# Nanobody mutants against nicotine blue oxidoreductase

Target, nicotine blue oxidoreductase (nboR) from Paenarthrobacter nicotinovorans: MGDTDLPCVTGVLLAAGAGKRLGRGPKALLPYRGRTLVEDAAETMLVGGCHEVVIVLGANAQAVCARANLEPYRIVVNHDWSSGMGSSYLAGDAAAHTKNHILVALVDQPGLSVTTVGRLLVSHRPGRISSAAYSSLDSPRVLRRGHPMVIDAGLRPAVASTVSGDAGARVFLRQKPWLVDLIDCSDESTGEDVDTVEQMYRLL

Starting binder, a 122-residue nanobody: EVQLLESGGGEVQPGGSLRLSCAASGFTFSSYAISWYRQAPGKQREWVSFISSGGSTFYAESVKGRFTISRDNAKNTLYLQMSSLRAEDTAVYYCAREDEYSGWFTDYYDIWGQGTLVTVKP

Predicted structure:
């Protein structure tokens, strides 16, 4: 009964970036809630209901593996990481079993929660994309698509075919917005990325 | 100062053509992905076209085959060549710079132009 209510999902954690804008090395190793961002995000995805987690590393993959405890997870090293995040998405997608849905998350989105992951998995409908969505106090009735999101196994080939270089899956989402279910997660996070030293306060 | 400035809008007959320009200043244009958006009266702003920093191009289904996006990195300028224009293409057209670190599945734009009006006469 309970297992028929939850889809079979591979978590895909995109963690290949160099972190150049922050000047602190790879974002995967930034401290967050007593661990690194990559450790926190991967555990959150697994505890939230993903059957496994694939972590896509790129820049500084050796340093990340040496300094973070990633033994519970599968590691994919994307040697083409500098061409853009599209190659990292494709590497993670290729590592997931073809029959599984994928839950895609970025390592640089602080505030990812077990509740958000679980909500997406419970809300997921066949043939669709379930996206966490966020609003702000300034625009409380407007939801904006964010992370994480669940891509149905049946849609994975179509999404992958639109990915090139630095374009990522957002091309598919812009071209077929009617396939996307927005799941309100504003109670859990603002959905903003960490991209400057000033924003590092969000990691404390 | 970081700016985007659209130009080239105007009135045109159905079936006609226009070329929009978006002049960029104050940043390394070649490092950013840039989109065209449009907003018709009484409607929400909608995505039209996108060109990545590497030059890959993508289009909304409603404009595919009629519009061509391009960039000239030496001139810091984005273009939208519009042809076979229809009444439903009437809108204010905006260019927008994607945040360098925007999320893979999110549309984060940190700089928008003021817009240029395209009117397709009946």
């Amino acid at each position: 009964m309970g297992d028929t209510d939850l889809p079979c999902v591979t978590g895909v954690l995109l963690a290949a970036g160099a972190g150049k804008r922050l000047g602190r090395g790879p974002k995967a190793l930034l401290p967050y809630r007593g661990r690194t961002l990559v450790e926190d995000a991967a555990e959150t995805m697994l505890v939230g209901g993903c059957h496994e987690v694939v972590i896509v590393l790129g820049a500084n993959a050796q340093a990340v593996c040496a300094r973070a405890n990633l033994e519970p997870y599968r590691i994919v090293v994307n040697h083409d990481w500098s061409s853009g995040m599209g190659s990292s998405y494709l590497a993670g997608d290729a590592a997931a079993h073809t029959k599984n849905h994928i839950l895609v998350a970025l390592v640089d989105q602080p505030g990812l929660s077990v509740t958000t992951v679980g909500r997406l998995l419970v809300s997921h409908r066949p043939g669709r994309i379930s996206s966490a969505a966020y609003s702000s106090l300034d625009s409380p009735r407007v939801l904006r698509r964010g992370h994480p999101m669940v891509i149905d196994a049946g849609l994975r080939p179509a999404v992958a075919s639109t990915v090139s270089g630095d374009a990522g899956a957002r091309v598919f989402l812009r071209q077929k917005p009617w396939l996307v279910d927005l799941i309100d997660c504003s109670d859990e996070s603002t959905g903003e990325d960490v991209d400057t030293v000033e924003q590092m306060y969000r990691l404390l | 100062e970081v700016q985007l400035l659209e130009s080239g809008g105007g009135e045109v007959q159905p079936g006609g053509s226009l070329r929009l320009s978006c002049a960029a200043s104050g940043f390394t244009f070649s490092s950013y992905a840039i989109s065209w958006y449009r907003q018709a009266p009484g409607k929400q702003r909608e995505w039209v076209s996108f060109i990545s920093s590497g030059g890959s191009t993508f289009y909304a289904e409603s404009v595919k085959g009629r519009f061509t996006i391009s960039r000239d990195n030496a001139k810091n300028t984005l273009y939208l060549q519009m042809s076979s224009l229809r009444a439903e293409d009437t809108a204010v057209y905006y260019c927008a710079r994607e945040d360098e670190y925007s999320g893979w599945f999110t549309d984060y734009y940190d700089i928008w132009g003021q817009g240029t009006l395209v009117t397709v006469k009946p």

The target site has a largely hydrophobic patch around Met85, Tyr89, Val104 and Met149, which receives Trp104 and Phe105 from the binder's CDR3. Nearby, a target loop carrying Asp166 and Ala167 leads into a helix with Arg170, Val171 and Arg174. Another edge presents Arg21, Asp193 and Asp195. Numbering is sequential along each chain and follows no antibody scheme.

All structures and binding outcomes here are computed predictions, not measurements. Each mutant is built on and compared with the template, the best design so far.

## F50D

Binder Phe50, in CDR2, rests against target Ala167 and Arg170. The F50D mutant is predicted to bind worse, and the template stays. No reliable pose emerges, but a short, charged side chain probably cannot replace the ring's packing.

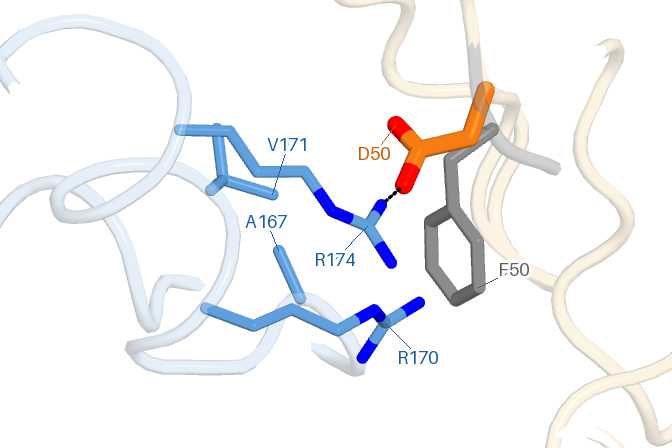
F50D beside target Ala167, Arg170, Val171 and Arg174, with the old side chain gray, the new one orange and target residues blue. The close-ups each come from a single predicted structure, whose polar contacts are dashed; a bond that most other predictions lack is treated as absent in the text.

## F50H

Histidine replaces the same phenyl ring over target Ala167 and Arg170. The substitution reduces predicted affinity and is dropped. Its placement is uncertain, though a smaller, more polar ring may cover this surface less well.

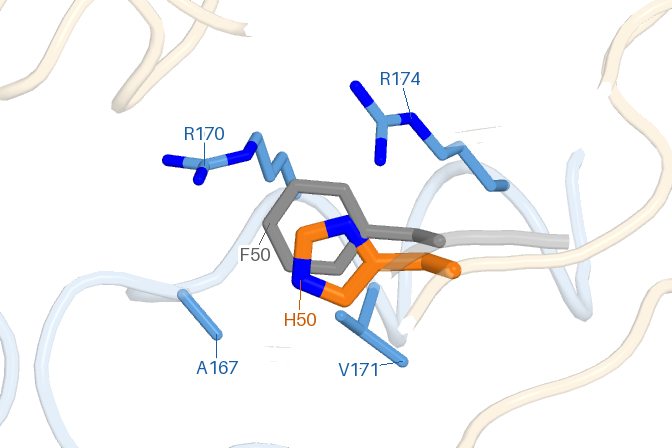
F50H with target Ala167, Arg170, Val171 and Arg174.

## F50Y

Tyrosine adds a hydroxyl to the ring that meets target Ala167 and Arg170. The binder carrying F50Y slightly outperforms the template in predicted binding and replaces it.

Tyr50 keeps both contacts, reaches target Val171 and hydrogen-bonds to the Asp166 backbone. Elsewhere, binder Tyr101 gains contact with target Met85, while binder Trp104 loses target Leu106. Keeping the six-membered ring while adding a polar tip plausibly explains the small gain.

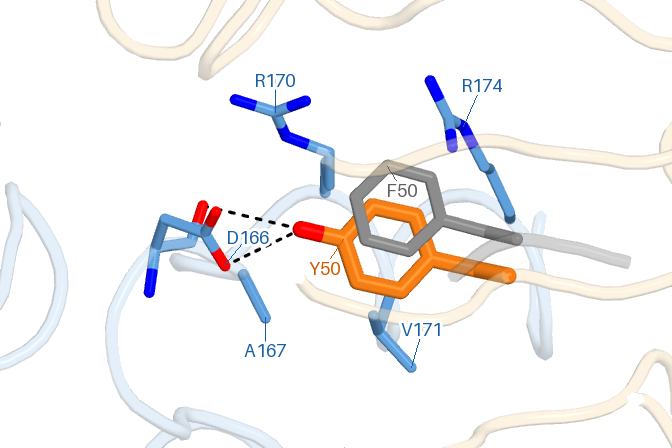
F50Y with target Asp166, Ala167, Arg170 and Val171.

## S52W

Binder Ser52, in CDR2, only grazes target Asp166 in this template. Adding S52W should make binding far weaker, so serine stays. The mutant cannot be placed with confidence; there may be no room for an indole beside the target loop.

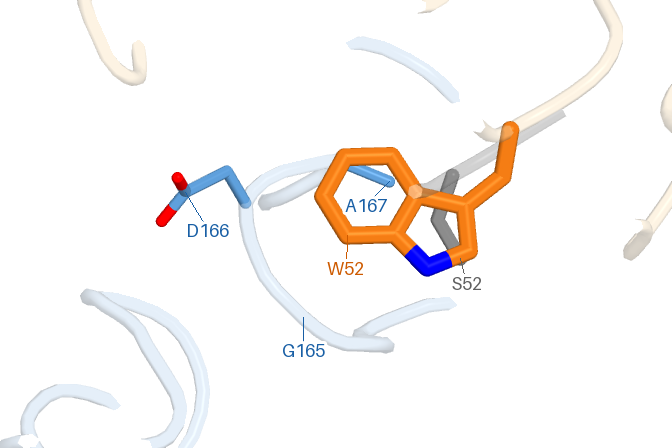
S52W with target Gly165, Asp166 and Ala167.

## E98S

Binder Glu98, in CDR3, forms salt bridges with target Arg170 and Arg174. With E98S, the binder's predicted hold loosens greatly, and the mutation is discarded. There is no dependable pose, but serine lacks both charge and reach, so lost salt bridges are the likely cause.

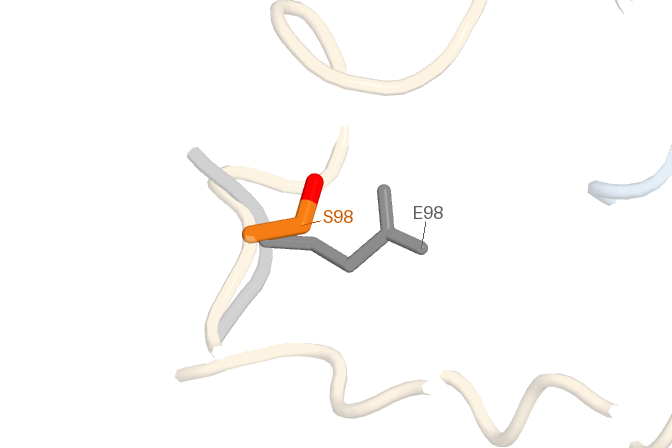
E98S, with the old binder laid onto the new pose and no target residue close enough to draw.

## F58Q+G103W

Binder Phe58, in CDR2, lies against target Ala167 and Val171, while Gly103, in CDR3, brushes target Arg170. F58Q+G103W is predicted to make a far poorer binder, and neither mutation is kept. The bound geometry is unresolved. Lost aromatic packing, crowding in CDR3 or both could be responsible.

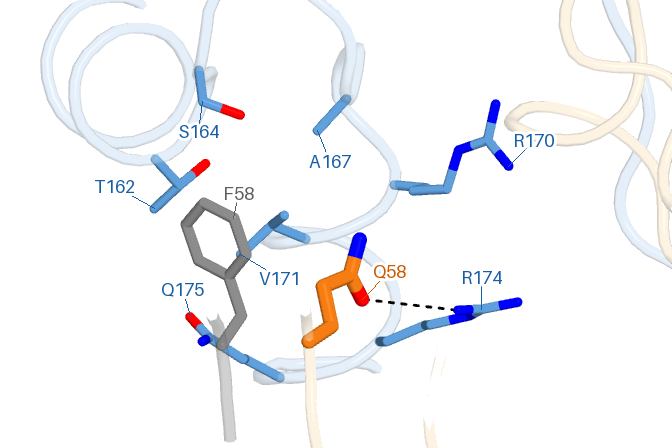
F58Q with nearby target residues, including Ala167, Val171 and Gln175.

## S35D+F58W

Binder Ser35, in CDR1, hydrogen-bonds to target Arg174, and binder Phe58 covers target Ala167 and Val171. The S35D+F58W mutant is predicted to bind worse, leaving the template unchanged. An acid near arginine and a larger ring both seem chemically reasonable, but the pair yields no trustworthy pose, and the loss cannot be assigned to either.

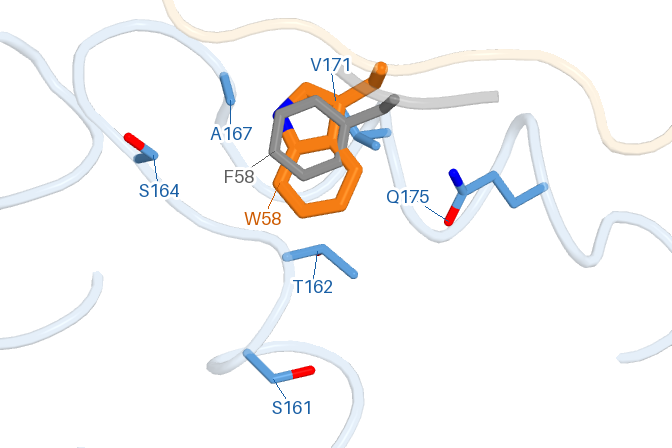
F58W with target Thr162, Ala167, Val171 and Gln175.

## S53N+S102H

Binder Ser53, in CDR2, hydrogen-bonds to target Asp166 through both backbone and side chain. Binder Ser102, in CDR3, sits against target Asp193. Together the substitutions enhance predicted affinity, and both join F50Y in the template.

Asn53 only skims target Asp166, and His102 lightly contacts target Arg21 and Asp193. Elsewhere, binder Ser52 gains a hydrogen bond to Asp166, binder Glu61 meets target Trp178, and binder Tyr101 shifts from target Met85 to Arg21. Binder Asp99 also escapes the like charge of target Asp195. The new residues' own contacts do not explain the gain, which may be indirect and cannot be credited to either alone.

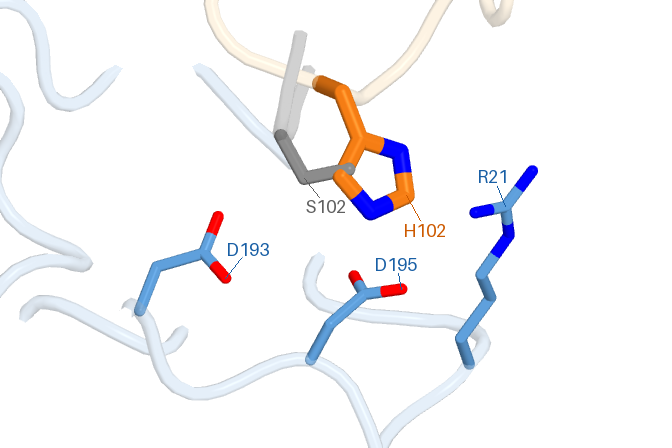
S102H with target Arg21, Asp193 and Asp195.

## F58I

Binder Phe58 now contacts target Thr162, Val171 and Gln175. The binder carrying F58I falls far short of the template in predicted binding and is set aside. No convincing pose results. Since isoleucine is also hydrophobic, the phenyl ring's shape probably matters, a reading consistent with both double mutants at this position.

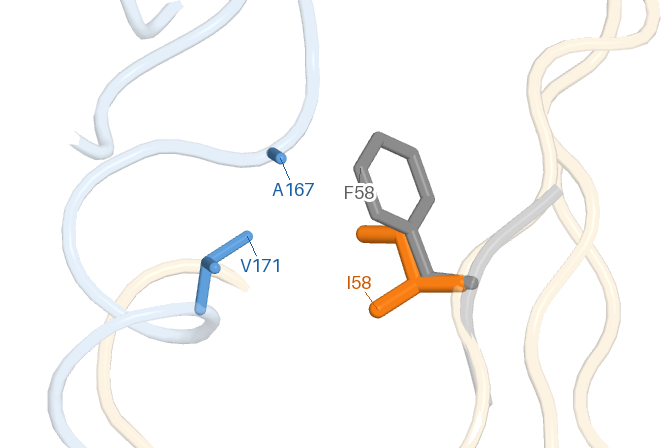
F58I with target Ala167 and Val171, the old binder laid onto the new pose.

## H102M

Binder His102 makes only glancing contact with target Arg21 and Asp193. Adding H102M should leave binding about the same, so the template keeps histidine.

Met102 settles against target Leu106 and Glu198, and binder Glu98 and Asp99 gain contacts with target Arg170. However, binder Glu61, Tyr101 and Trp104 lose some packing, and binder Arg97 approaches the like charge of target Arg202. These changes may cancel out.

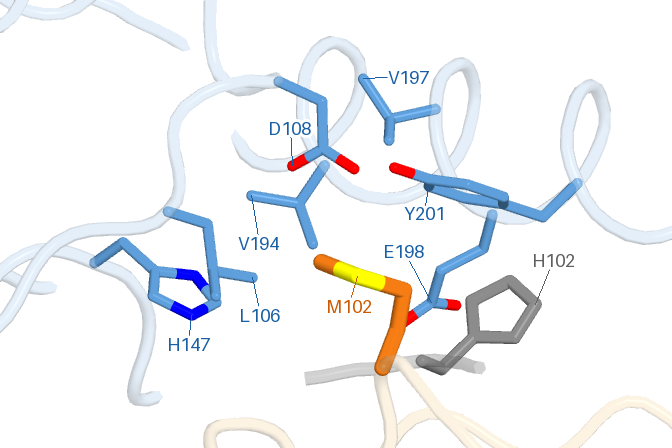
H102M with surrounding target residues, including Leu106, Asp108 and Glu198.

## H102K

Lysine replaces the same histidine at the fringe of target Arg21 and Asp193. With H102K, the modelled hold on the target tightens, and this mutant becomes the template.

Lys102 lies against target Asp195 and forms a salt bridge with it, despite the positive Arg21 nearby. Binder Tyr101 gains packing and a hydrogen bond with target Asp108, while binder Glu61 leaves target Trp178. A long, positive side chain probably suits this acidic loop better than serine, methionine or mostly neutral histidine.

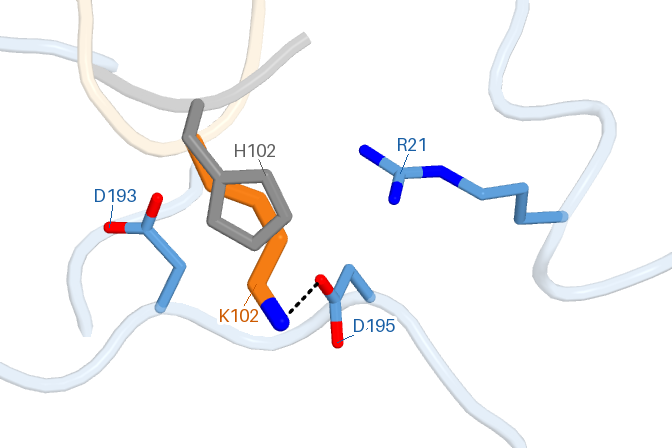
H102K with target Arg21, Asp193 and Asp195.

## E98Q

Binder Glu98 leans on target Arg170 and pairs with the charges of Arg170 and Arg174. E98Q is expected to give a far poorer binder and is not kept. Its pose is uncertain, but glutamine retains glutamate's size without its charge. Together with E98S, this points to the charge as what matters.

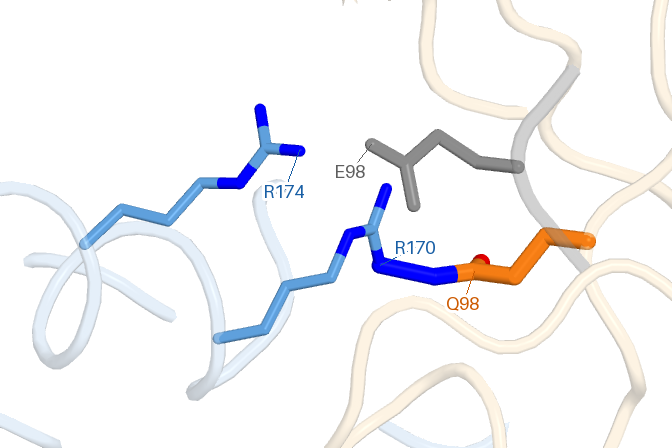
E98Q with target Arg170 and Arg174.

## G54H+W104I

Binder Gly54, in CDR2, just reaches target Asp166. Binder Trp104 contacts target Met85, Gly86, Tyr89, Val163, Ala167 and Gly168, and shares a backbone hydrogen bond with Arg170. The G54H+W104I mutant is predicted to bind about as well, and the template stands.

His54 packs against and hydrogen-bonds to Asp166. Ile104 keeps the backbone bond and meets target Leu14, Met85, Tyr89, His147 and Ala169. Binder Glu100 takes over the Arg170 salt bridge from Glu98, and binder Tyr101 loses target Asp108. Either isoleucine is tolerated or His54 offsets its cost; the pair cannot tell us which.

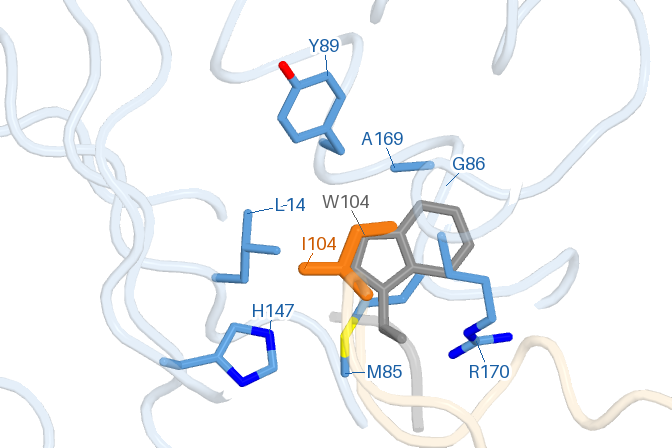
W104I with target Leu14, Met85, Tyr89, His147, Ala169 and Arg170.

## G103S

The backbone of binder Gly103 hydrogen-bonds to target Arg170. The G103S substitution reduces predicted affinity, so glycine remains.

Ser103 has only marginal contact with target Arg170 and Arg174. Binder Trp104 loses its backbone bond to Arg170 and its contact with Gly168, and binder Thr106 leaves target Gly146. Gains elsewhere, including binder Gln44 against target Val142, apparently do not compensate. Glycine may permit a loop shape that side chains disturb, which also fits F58Q+G103W.

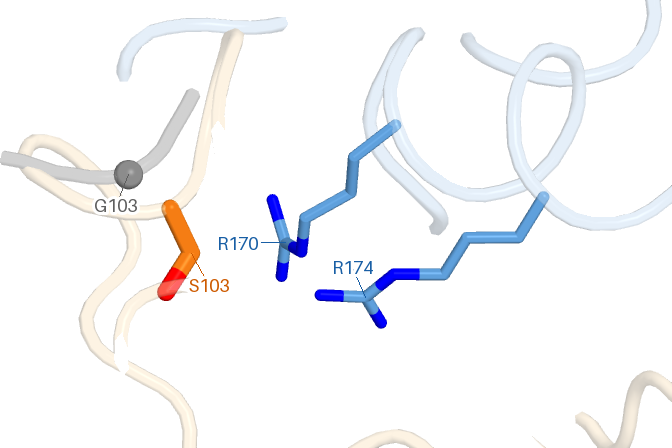
G103S with target Arg170 and Arg174.

## F50Y+S53N+S102K

The best design overall: EVQLLESGGGEVQPGGSLRLSCAASGFTFSSYAISWYRQAPGKQREWVSYISNGGSTFYAESVKGRFTISRDNAKNTLYLQMSSLRAEDTAVYYCAREDEYKGWFTDYYDIWGQGTLVTVKP

It is predicted to bind far better than the start, with moderate confidence in the modelled interface.

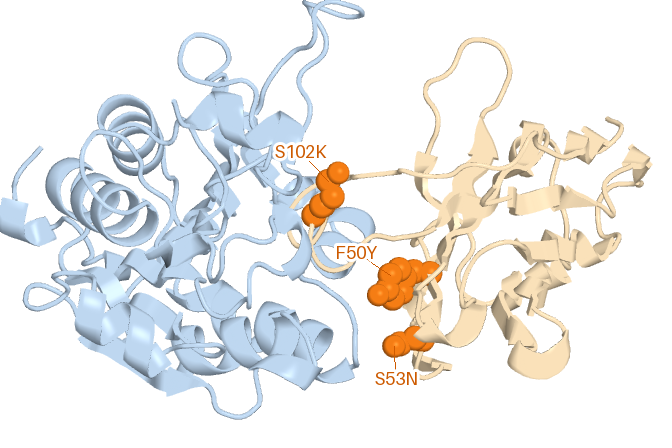
The final complex, target pale blue and binder pale orange, with the side chains of F50Y+S53N+S102K as orange spheres.

## What this target wants

The predictions favor binder acids facing the target's arginines: Glu98 for Arg170 and Arg174, and Asp107 for Arg145 and Arg174. They also favor aromatic Tyr50 and Phe58 over target Ala167 and Val171, and positive Lys102 beside target Asp195. Binder Trp104 and Phe105 cover the hydrophobic patch, although Ile104 does about as well when paired with His54. Phe105 and Asp107 are never varied, so their roles rest on modelled contacts alone.

In the binder, the predictions argue against neutralizing Glu98, putting smaller polar residues at position 50, replacing Phe58, adding a bulky side chain at position 52 or giving up Gly103.